The starting design was an 87-residue minibinder directed at dihydroneopterin aldolase from Pseudomonadota, an enzyme of folate synthesis. It laid a four-stranded sheet against a largely helical patch of the target.

Target sequence: MNDTLLLKCRRLFLRGLTVQAYIGIHDFELHAAQRIVIDVDLYVSFAGTSPKDDRIDEVVDYDFVRAVVHARIAQGHVNLQETLCDDILTHLLEHTGVMAARVSTRKPDVYPDCEAVGVEVFRAKPGVL

Starting design: DMSKEEIIELMFKVGVELLEKAYEEGFKGQKKIEIPLEDGKKLIILIFKVGKQLYAFMKFLKDNKIVEEILVFKDKDGKWKYVIISQ

In silico complex, binder last:
Amino acid sequence: MNDTLLLKCRRLFLRGLTVQAYIGIHDFELHAAQRIVIDVDLYVSFAGTSPKDDRIDEVVDYDFVRAVVHARIAQGHVNLQETLCDDILTHLLEHTGVMAARVSTRKPDVYPDCEAVGVEVFRAKPGVL
Amino acid sequence: DMSKEEIIELMFKVGVELLEKAYEEGFKGQKKIEIPLEDGKKLIILIFKVGKQLYAFMKFLKDNKIVEEILVFKDKDGKWKYVIISQ
Repeated sequence: MNDTLLLKCRRLFLRGLTVQAYIGIHDFELHAAQRIVIDVDLYVSFAGTSPKDDRIDEVVDYDFVRAVVHARIAQGHVNLQETLCDDILTHLLEHTGVMAARVSTRKPDVYPDCEAVGVEVFRAKPGVL
Repeated sequence: DMSKEEIIELMFKVGVELLEKAYEEGFKGQKKIEIPLEDGKKLIILIFKVGKQLYAFMKFLKDNKIVEEILVFKDKDGKWKYVIISQ
């Protein structure tokens, strides 16, 4: 765990964001959307995103996270969970208030003997860590 | 009282108009817009840019309850599209 992030950032998070996505290379995945569950953590700087007047425009909005995820899904079929996860992370980091992010995606409906199979990526902007 | 089809048609029309203006102006970042309508109705719209693409994430509310959520965007062929978010 990076102490710089903990001391300088607030962690904003979404858990269990559930979407239908065309993802995967298997035949059944090419022809039908499947349930994908997504967790997101954003590390937002106290210096730039601490509210002084209790207003929503002073902070990063949770709807931004939902919007980025749905925008990426709307772009079309994705072959790999790694690609989906990386792309969502990259888009979240385009927000000037976001210093670092963690994104995980998981497929809960692929294997009968697993609860889910997924990927997780953490990335910070250059120079943050 | 508006049907779901009428609500989505209104949202799509408003979303397209806002995004057309945003493209013309070279919009960057994100902006939240509230548009009050009649009879306790309103639209809440988040316009944002990711890469070169602009999106409008839109909520239609009646009496402060979300009735519909859609995402409006221009696809790679230049055609305006929407997807329904709440499922």

All structures and binding outcomes described here were computed, and none was measured in an assay.

The binder's Phe48, Tyr55, Phe57, Leu71, Phe73 and Ile85 covered the target helix that carries Ala67, His70, Ala71 and Ala74. Nearby, binder Val50 and Gln30 met the target's His91 and His95, respectively. Binder Lys32, Lys59 and Glu69 formed salt bridges with target Asp61, Asp63 and Arg66, in that order. Each variant was made from, and compared with, the best design so far, called the current lead.

The first swap was Val50 to Lys, in the second strand, and predicted binding held. Lysine kept valine's contact with the target's His91 but brought a positive charge near its Arg72. Small gains elsewhere may have offset that repulsion. The starting design remained the lead.

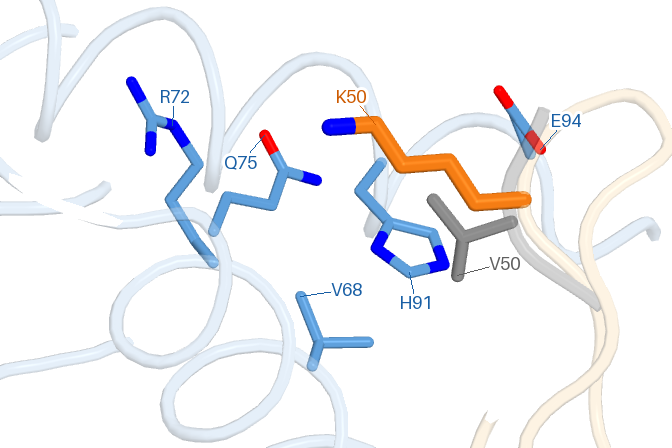
Binder Val50 to Lys near target Arg72 and His91, with the old side chain gray, the new one orange and target residues blue. The close-ups each come from a single predicted structure, whose polar contacts are dashed; the text goes by what most predictions agree on, which may be fewer bonds.

The variant Val50 to Met was predicted to enhance affinity. Where valine had reached only His91, methionine also lay against the target's Val68, Ala71 and Arg72. A long, flexible side chain probably filled this space without the cost of lysine's charge. This variant became the current lead.

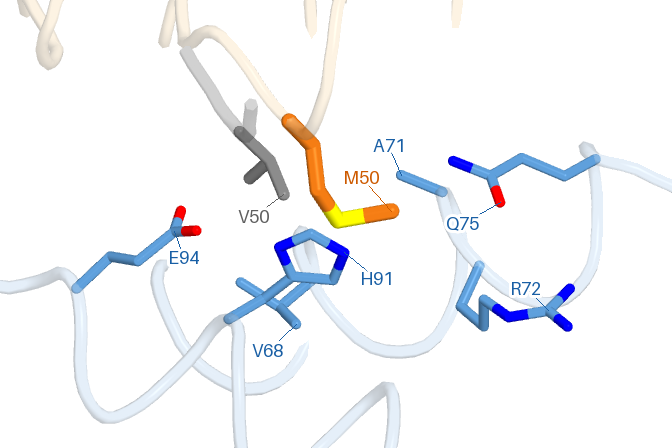
Val50 to Met, with target Val68, Ala71, Arg72 and His91.

Together, Leu46 to Val, Phe48 to Tyr, Glu69 to Asp and Ile85 to Val were harmful to modelled binding. Val46 lost leucine's faint hold on the target, and Tyr48 exchanged target Ala71 for Phe64. Asp69 and Val85 kept their predecessors' partners, target Arg66 and His70. Elsewhere, binder Lys32 lost its salt bridge. No single swap could be blamed, and all were discarded.

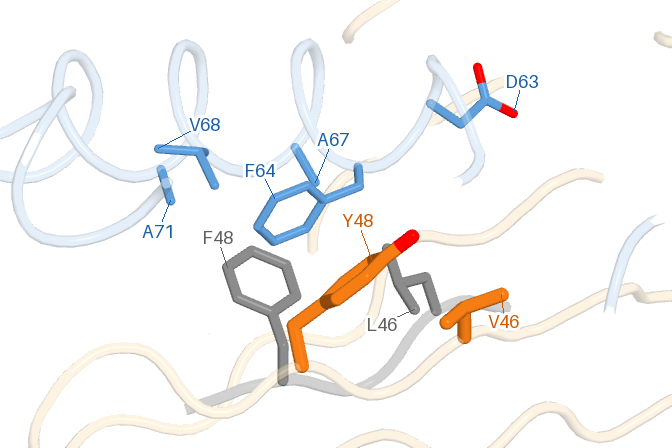
Phe48 to Tyr and Leu46 to Val, with target Phe64, Ala67 and Ala71.

With Phe57 to Val, in the third strand, predicted binding worsened greatly. The ring had spanned the target's Asp63, Arg66 and Ala67, whereas valine reached only Ala67. The smaller side chain presumably left much of this surface uncovered, and Phe57 stayed.

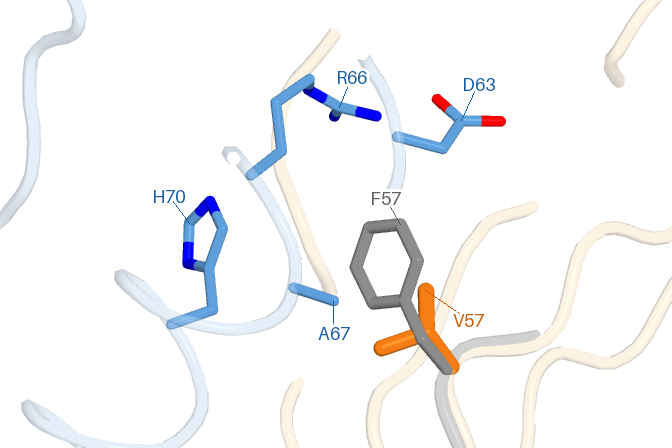
Phe57 to Val, with target Asp63, Arg66 and Ala67.

The variant Tyr55 to Asp was computed to lower affinity sharply. Tyrosine had rested on the target's Ala71 and hydrogen-bonded to its Gln75. With aspartate, the binder could not be placed reliably, so its contacts were unknown. A short, charged group was probably a poor substitute for a ring over alanine, and the swap was dropped.

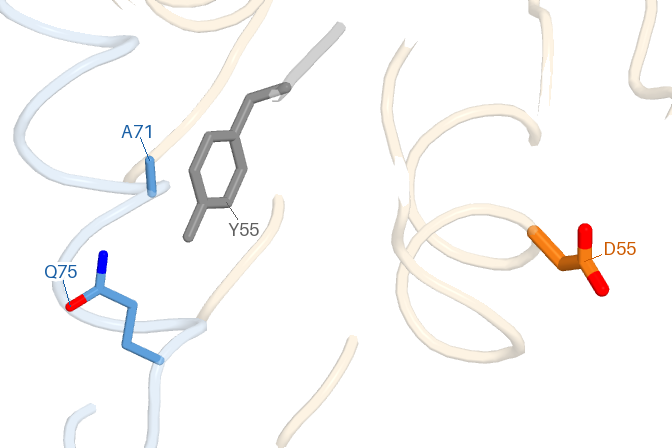
Tyr55 to Asp, laid onto the earlier design's pose, with target Ala71 and Gln75.

For predicted binding, Phe48 to Ile was beneficial. In the current lead, this second-strand phenylalanine had touched the target's Ala67 and Ala71. Isoleucine kept Ala67 and traded Ala71 for Phe64 and Val68. Its branched shape, well suited to a strand, may have fitted these nonpolar neighbors better than a flat ring. Ile48 was carried forward.

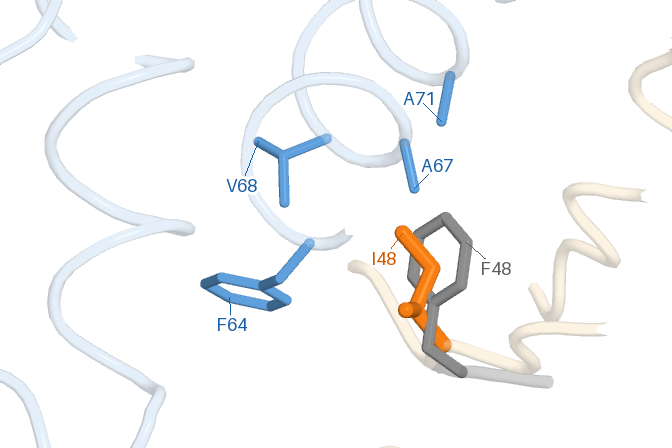
Phe48 to Ile, with target Phe64, Ala67, Val68 and Ala71.

Next came Gln30 to Pro, in the first strand, and modelled binding held. Glutamine's hydrogen bond and packing with the target's His95 gave way to contact with its Phe64. The exchange appeared roughly even, and the lead was unchanged.

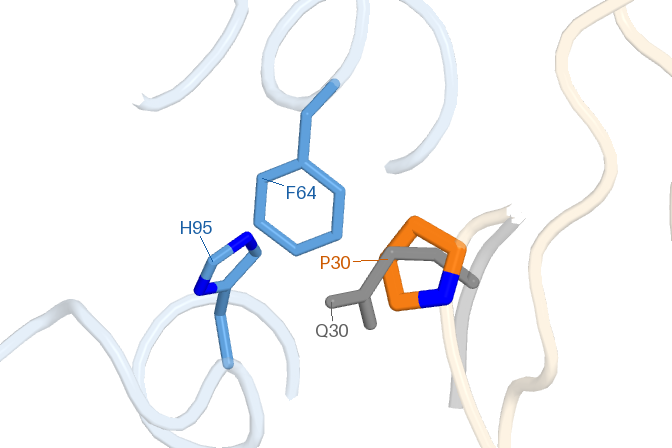
Gln30 to Pro, with target Phe64 and His95.

The variant combining Met2 to Leu, Lys32 to Arg, Tyr55 to Phe and Ile66 to Leu was predicted to enhance affinity. Binder positions 2 and 66 had no lasting contact with the target before or after, and Arg32 preserved the salt bridge to target Asp61. Phe55 still covered target Ala71 and leaned on Gln75, though it lacked tyrosine's hydrogen-bonding hydroxyl. Gln75 instead formed hydrogen bonds with the binder's Gln53 and the backbone of Met50. The gain could not be assigned to one swap, but the hydroxyl was evidently dispensable here. All four swaps entered the current lead.

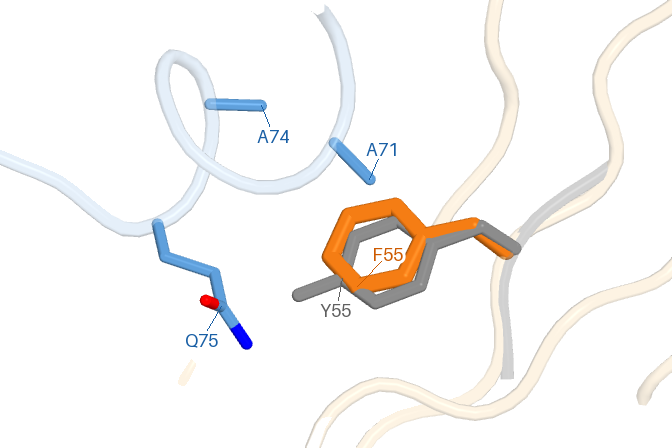
Tyr55 to Phe, with target Ala71, Ala74 and Gln75.

Lys59 to Asn, in the third strand, was inconsequential for computed binding. Lysine had paired with the target's Asp63 while lying near the like charge of its Arg66. Asparagine hydrogen-bonded to Asp63, so the lost salt bridge may have been balanced by relief from repulsion. The lead kept Lys59.

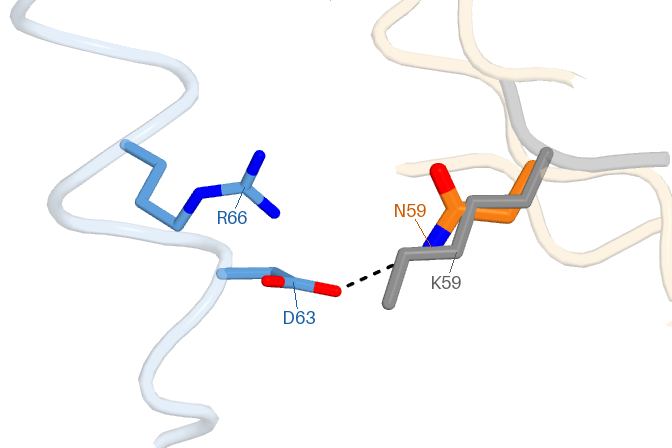
Lys59 to Asn, with target Asp63 and Arg66.

When the swap was Gln30 to Leu, predicted binding held. Glutamine by now touched both Phe64 and His95 on the target, and leucine retained only Phe64. Binder Leu46 and Ile48 lost contact with Phe64, and Arg32 lost its salt bridge. As with proline, the bond to His95 seemed expendable, but the swap was not adopted.

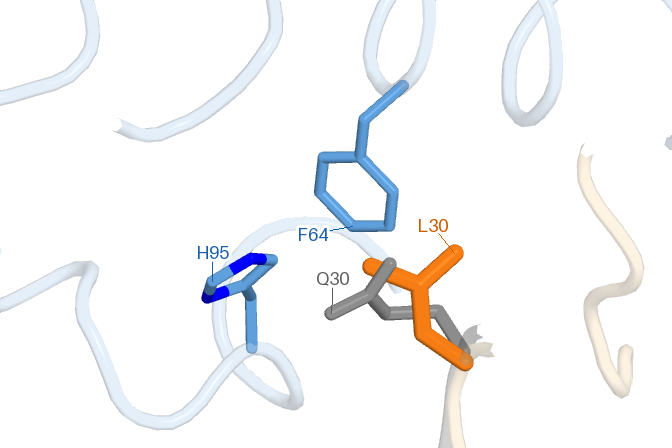
Gln30 to Leu, with target Phe64 and His95.

The variant Lys76 to Pro was expected to preserve affinity. This loop lysine had only grazed the target's Gln75, and proline made no lasting contact. There was apparently little to lose, and the lead stood.

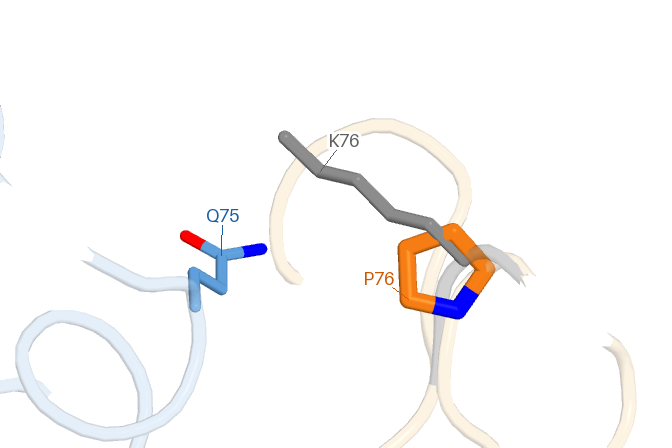
Lys76 to Pro, with target Gln75.

For modelled binding, Glu69 to His, in the fourth strand, made little difference. Glutamate had bridged to the target's Arg66 while sitting near its negative Asp63. Histidine hydrogen-bonded to Arg66, plausibly giving up attraction and repulsion alike. The binder's Arg32 again lost its salt bridge without evident cost. Glu69 was retained.

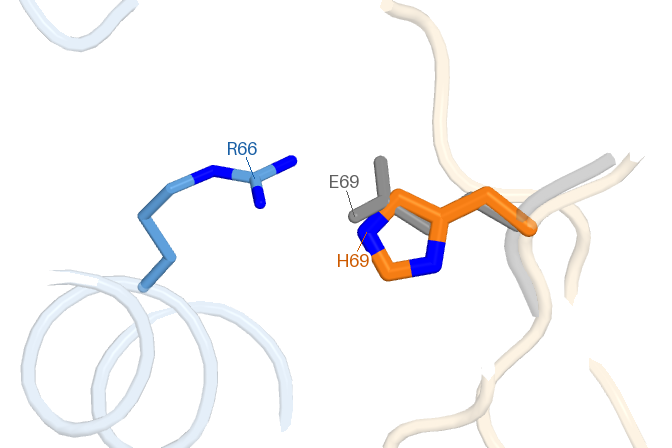
Glu69 to His, with target Arg66.

With Ile7 to Met, Gln30 to Pro, Arg32 to Lys and Gln53 to Thr together, predicted binding worsened. Position 7, in the binder's helix, stayed clear of the target, and Lys32 still paired with target Asp61. Pro30 gave up target His95, a loss tolerated earlier. The shorter Thr53 no longer hydrogen-bonded to target Gln75, and the bond from Met50's backbone also vanished. Weaker anchoring at Gln75 was a plausible cause, though no variant isolated it. The set was discarded.

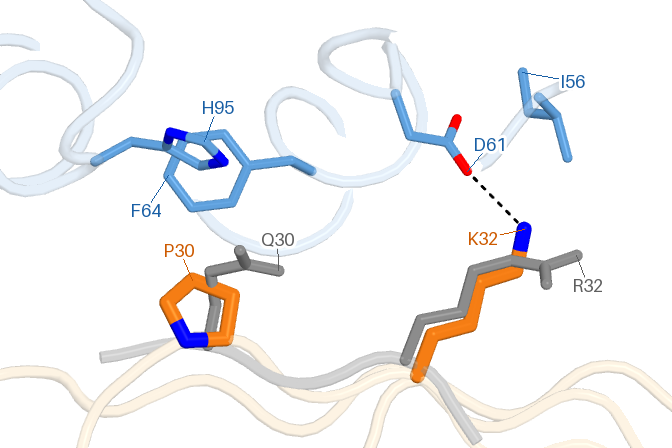
Gln30 to Pro and Arg32 to Lys, with target Asp61, Phe64 and His95.

The variant Leu71 to Lys, in the fourth strand, was computed to lower affinity greatly. Leucine had lain against the target's His70, whereas lysine hydrogen-bonded to that residue's backbone. Binder Phe57 shifted from target Asp63 and Arg66 toward His70, and Ile48 lost target Phe64. A charge within this nonpolar cluster probably disturbed its fit, and Leu71 stayed.

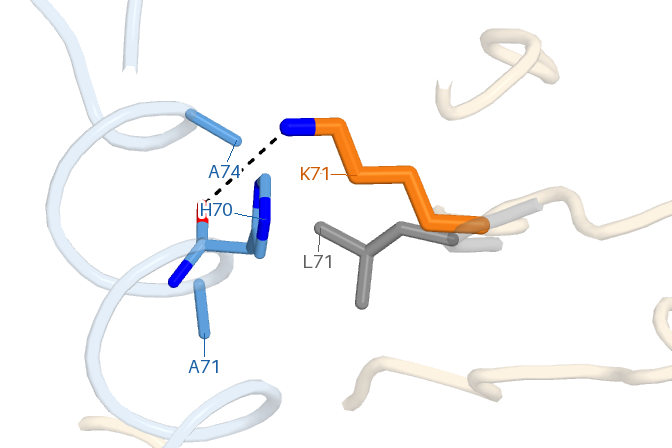
Leu71 to Lys, with target His70, Ala71 and Ala74.

Phe73 to Trp, further along that strand, was inconsequential for predicted binding. Either ring rested on the target's Ala74, and the larger one found no new partner. The lead kept phenylalanine.

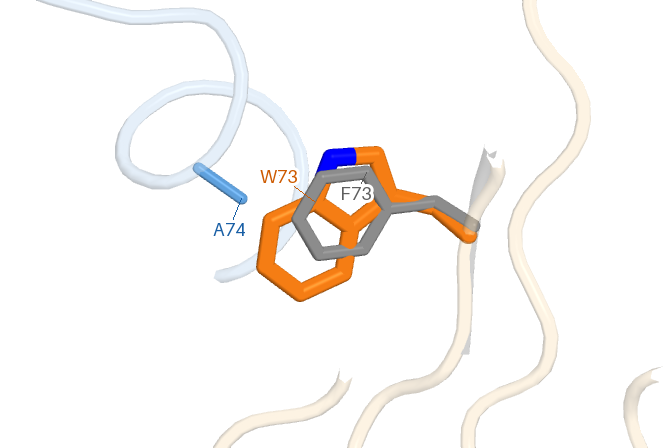
Phe73 to Trp, with target Ala74.

Another variant combined Leu46 to Phe, Gln53 to Thr, Phe57 to Trp and Lys76 to Glu, and modelled binding worsened greatly. Phe46 kept leucine's contact with the target's Phe64, but binder Ile48 lost its own. Trp57 held target Arg66 and Ala67 while exchanging Asp63 for His70. Thr53 again lost the hydrogen bond to target Gln75, and Glu76 no longer brushed that residue. Crowding by the larger rings and weaker anchoring may both have contributed, but their effects could not be separated. None of these swaps was kept.

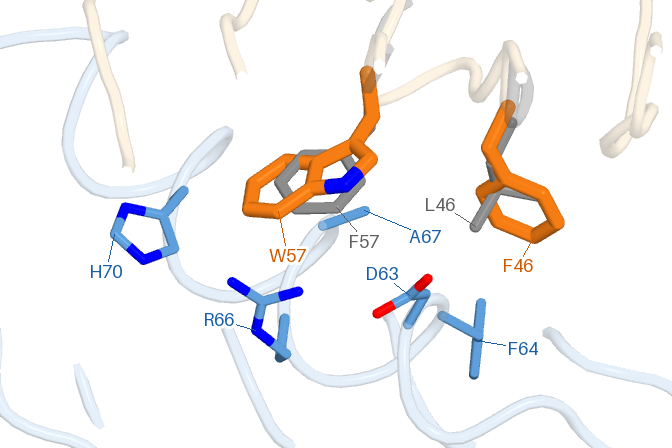
Phe57 to Trp and Leu46 to Phe, with target Asp63, Phe64, Arg66, Ala67 and His70.

The best design overall therefore carried Val50 to Met, Phe48 to Ile, Met2 to Leu, Lys32 to Arg, Tyr55 to Phe and Ile66 to Leu. It was predicted to bind far better than the starting design, with a confidently modelled interface.

Final design: DLSKEEIIELMFKVGVELLEKAYEEGFKGQKRIEIPLEDGKKLIILIIKMGKQLFAFMKFLKDNKLVEEILVFKDKDGKWKYVIISQ

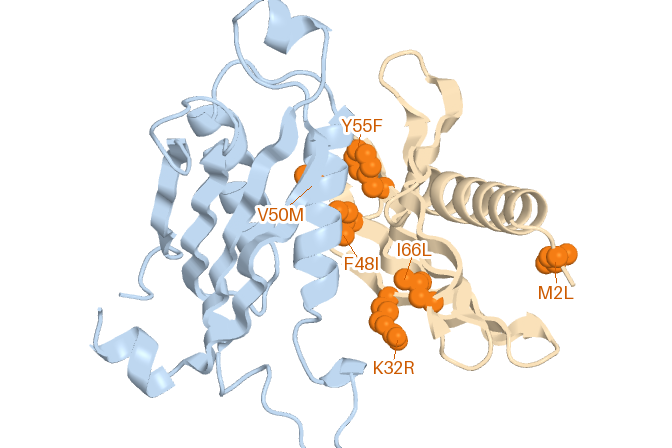
The final complex, with the target pale blue, the binder pale orange and side chains changed from the start as orange spheres.

For this target, the predictions favored a well-fitted nonpolar sheet over its alanine-rich helix. Binder position 48 did best with a branched isoleucine against target Phe64, Ala67 and Val68, and position 50 with a long, uncharged methionine reaching Val68, Ala71, Arg72 and His91. Position 55 called for a ring over target Ala71, position 57 for phenylalanine across Asp63, Arg66 and Ala67, and position 71 for leucine against His70. Binder Gln53 seemed worth keeping for its hydrogen bond to target Gln75, although it was only ever changed alongside other residues.

Binder positions 30, 59, 69, 73 and 76 tolerated the single swaps tried, and no individual salt bridge appeared essential. The clearest things to avoid, by these predictions, were a charge at binder position 55 or 71 and a small side chain at 57.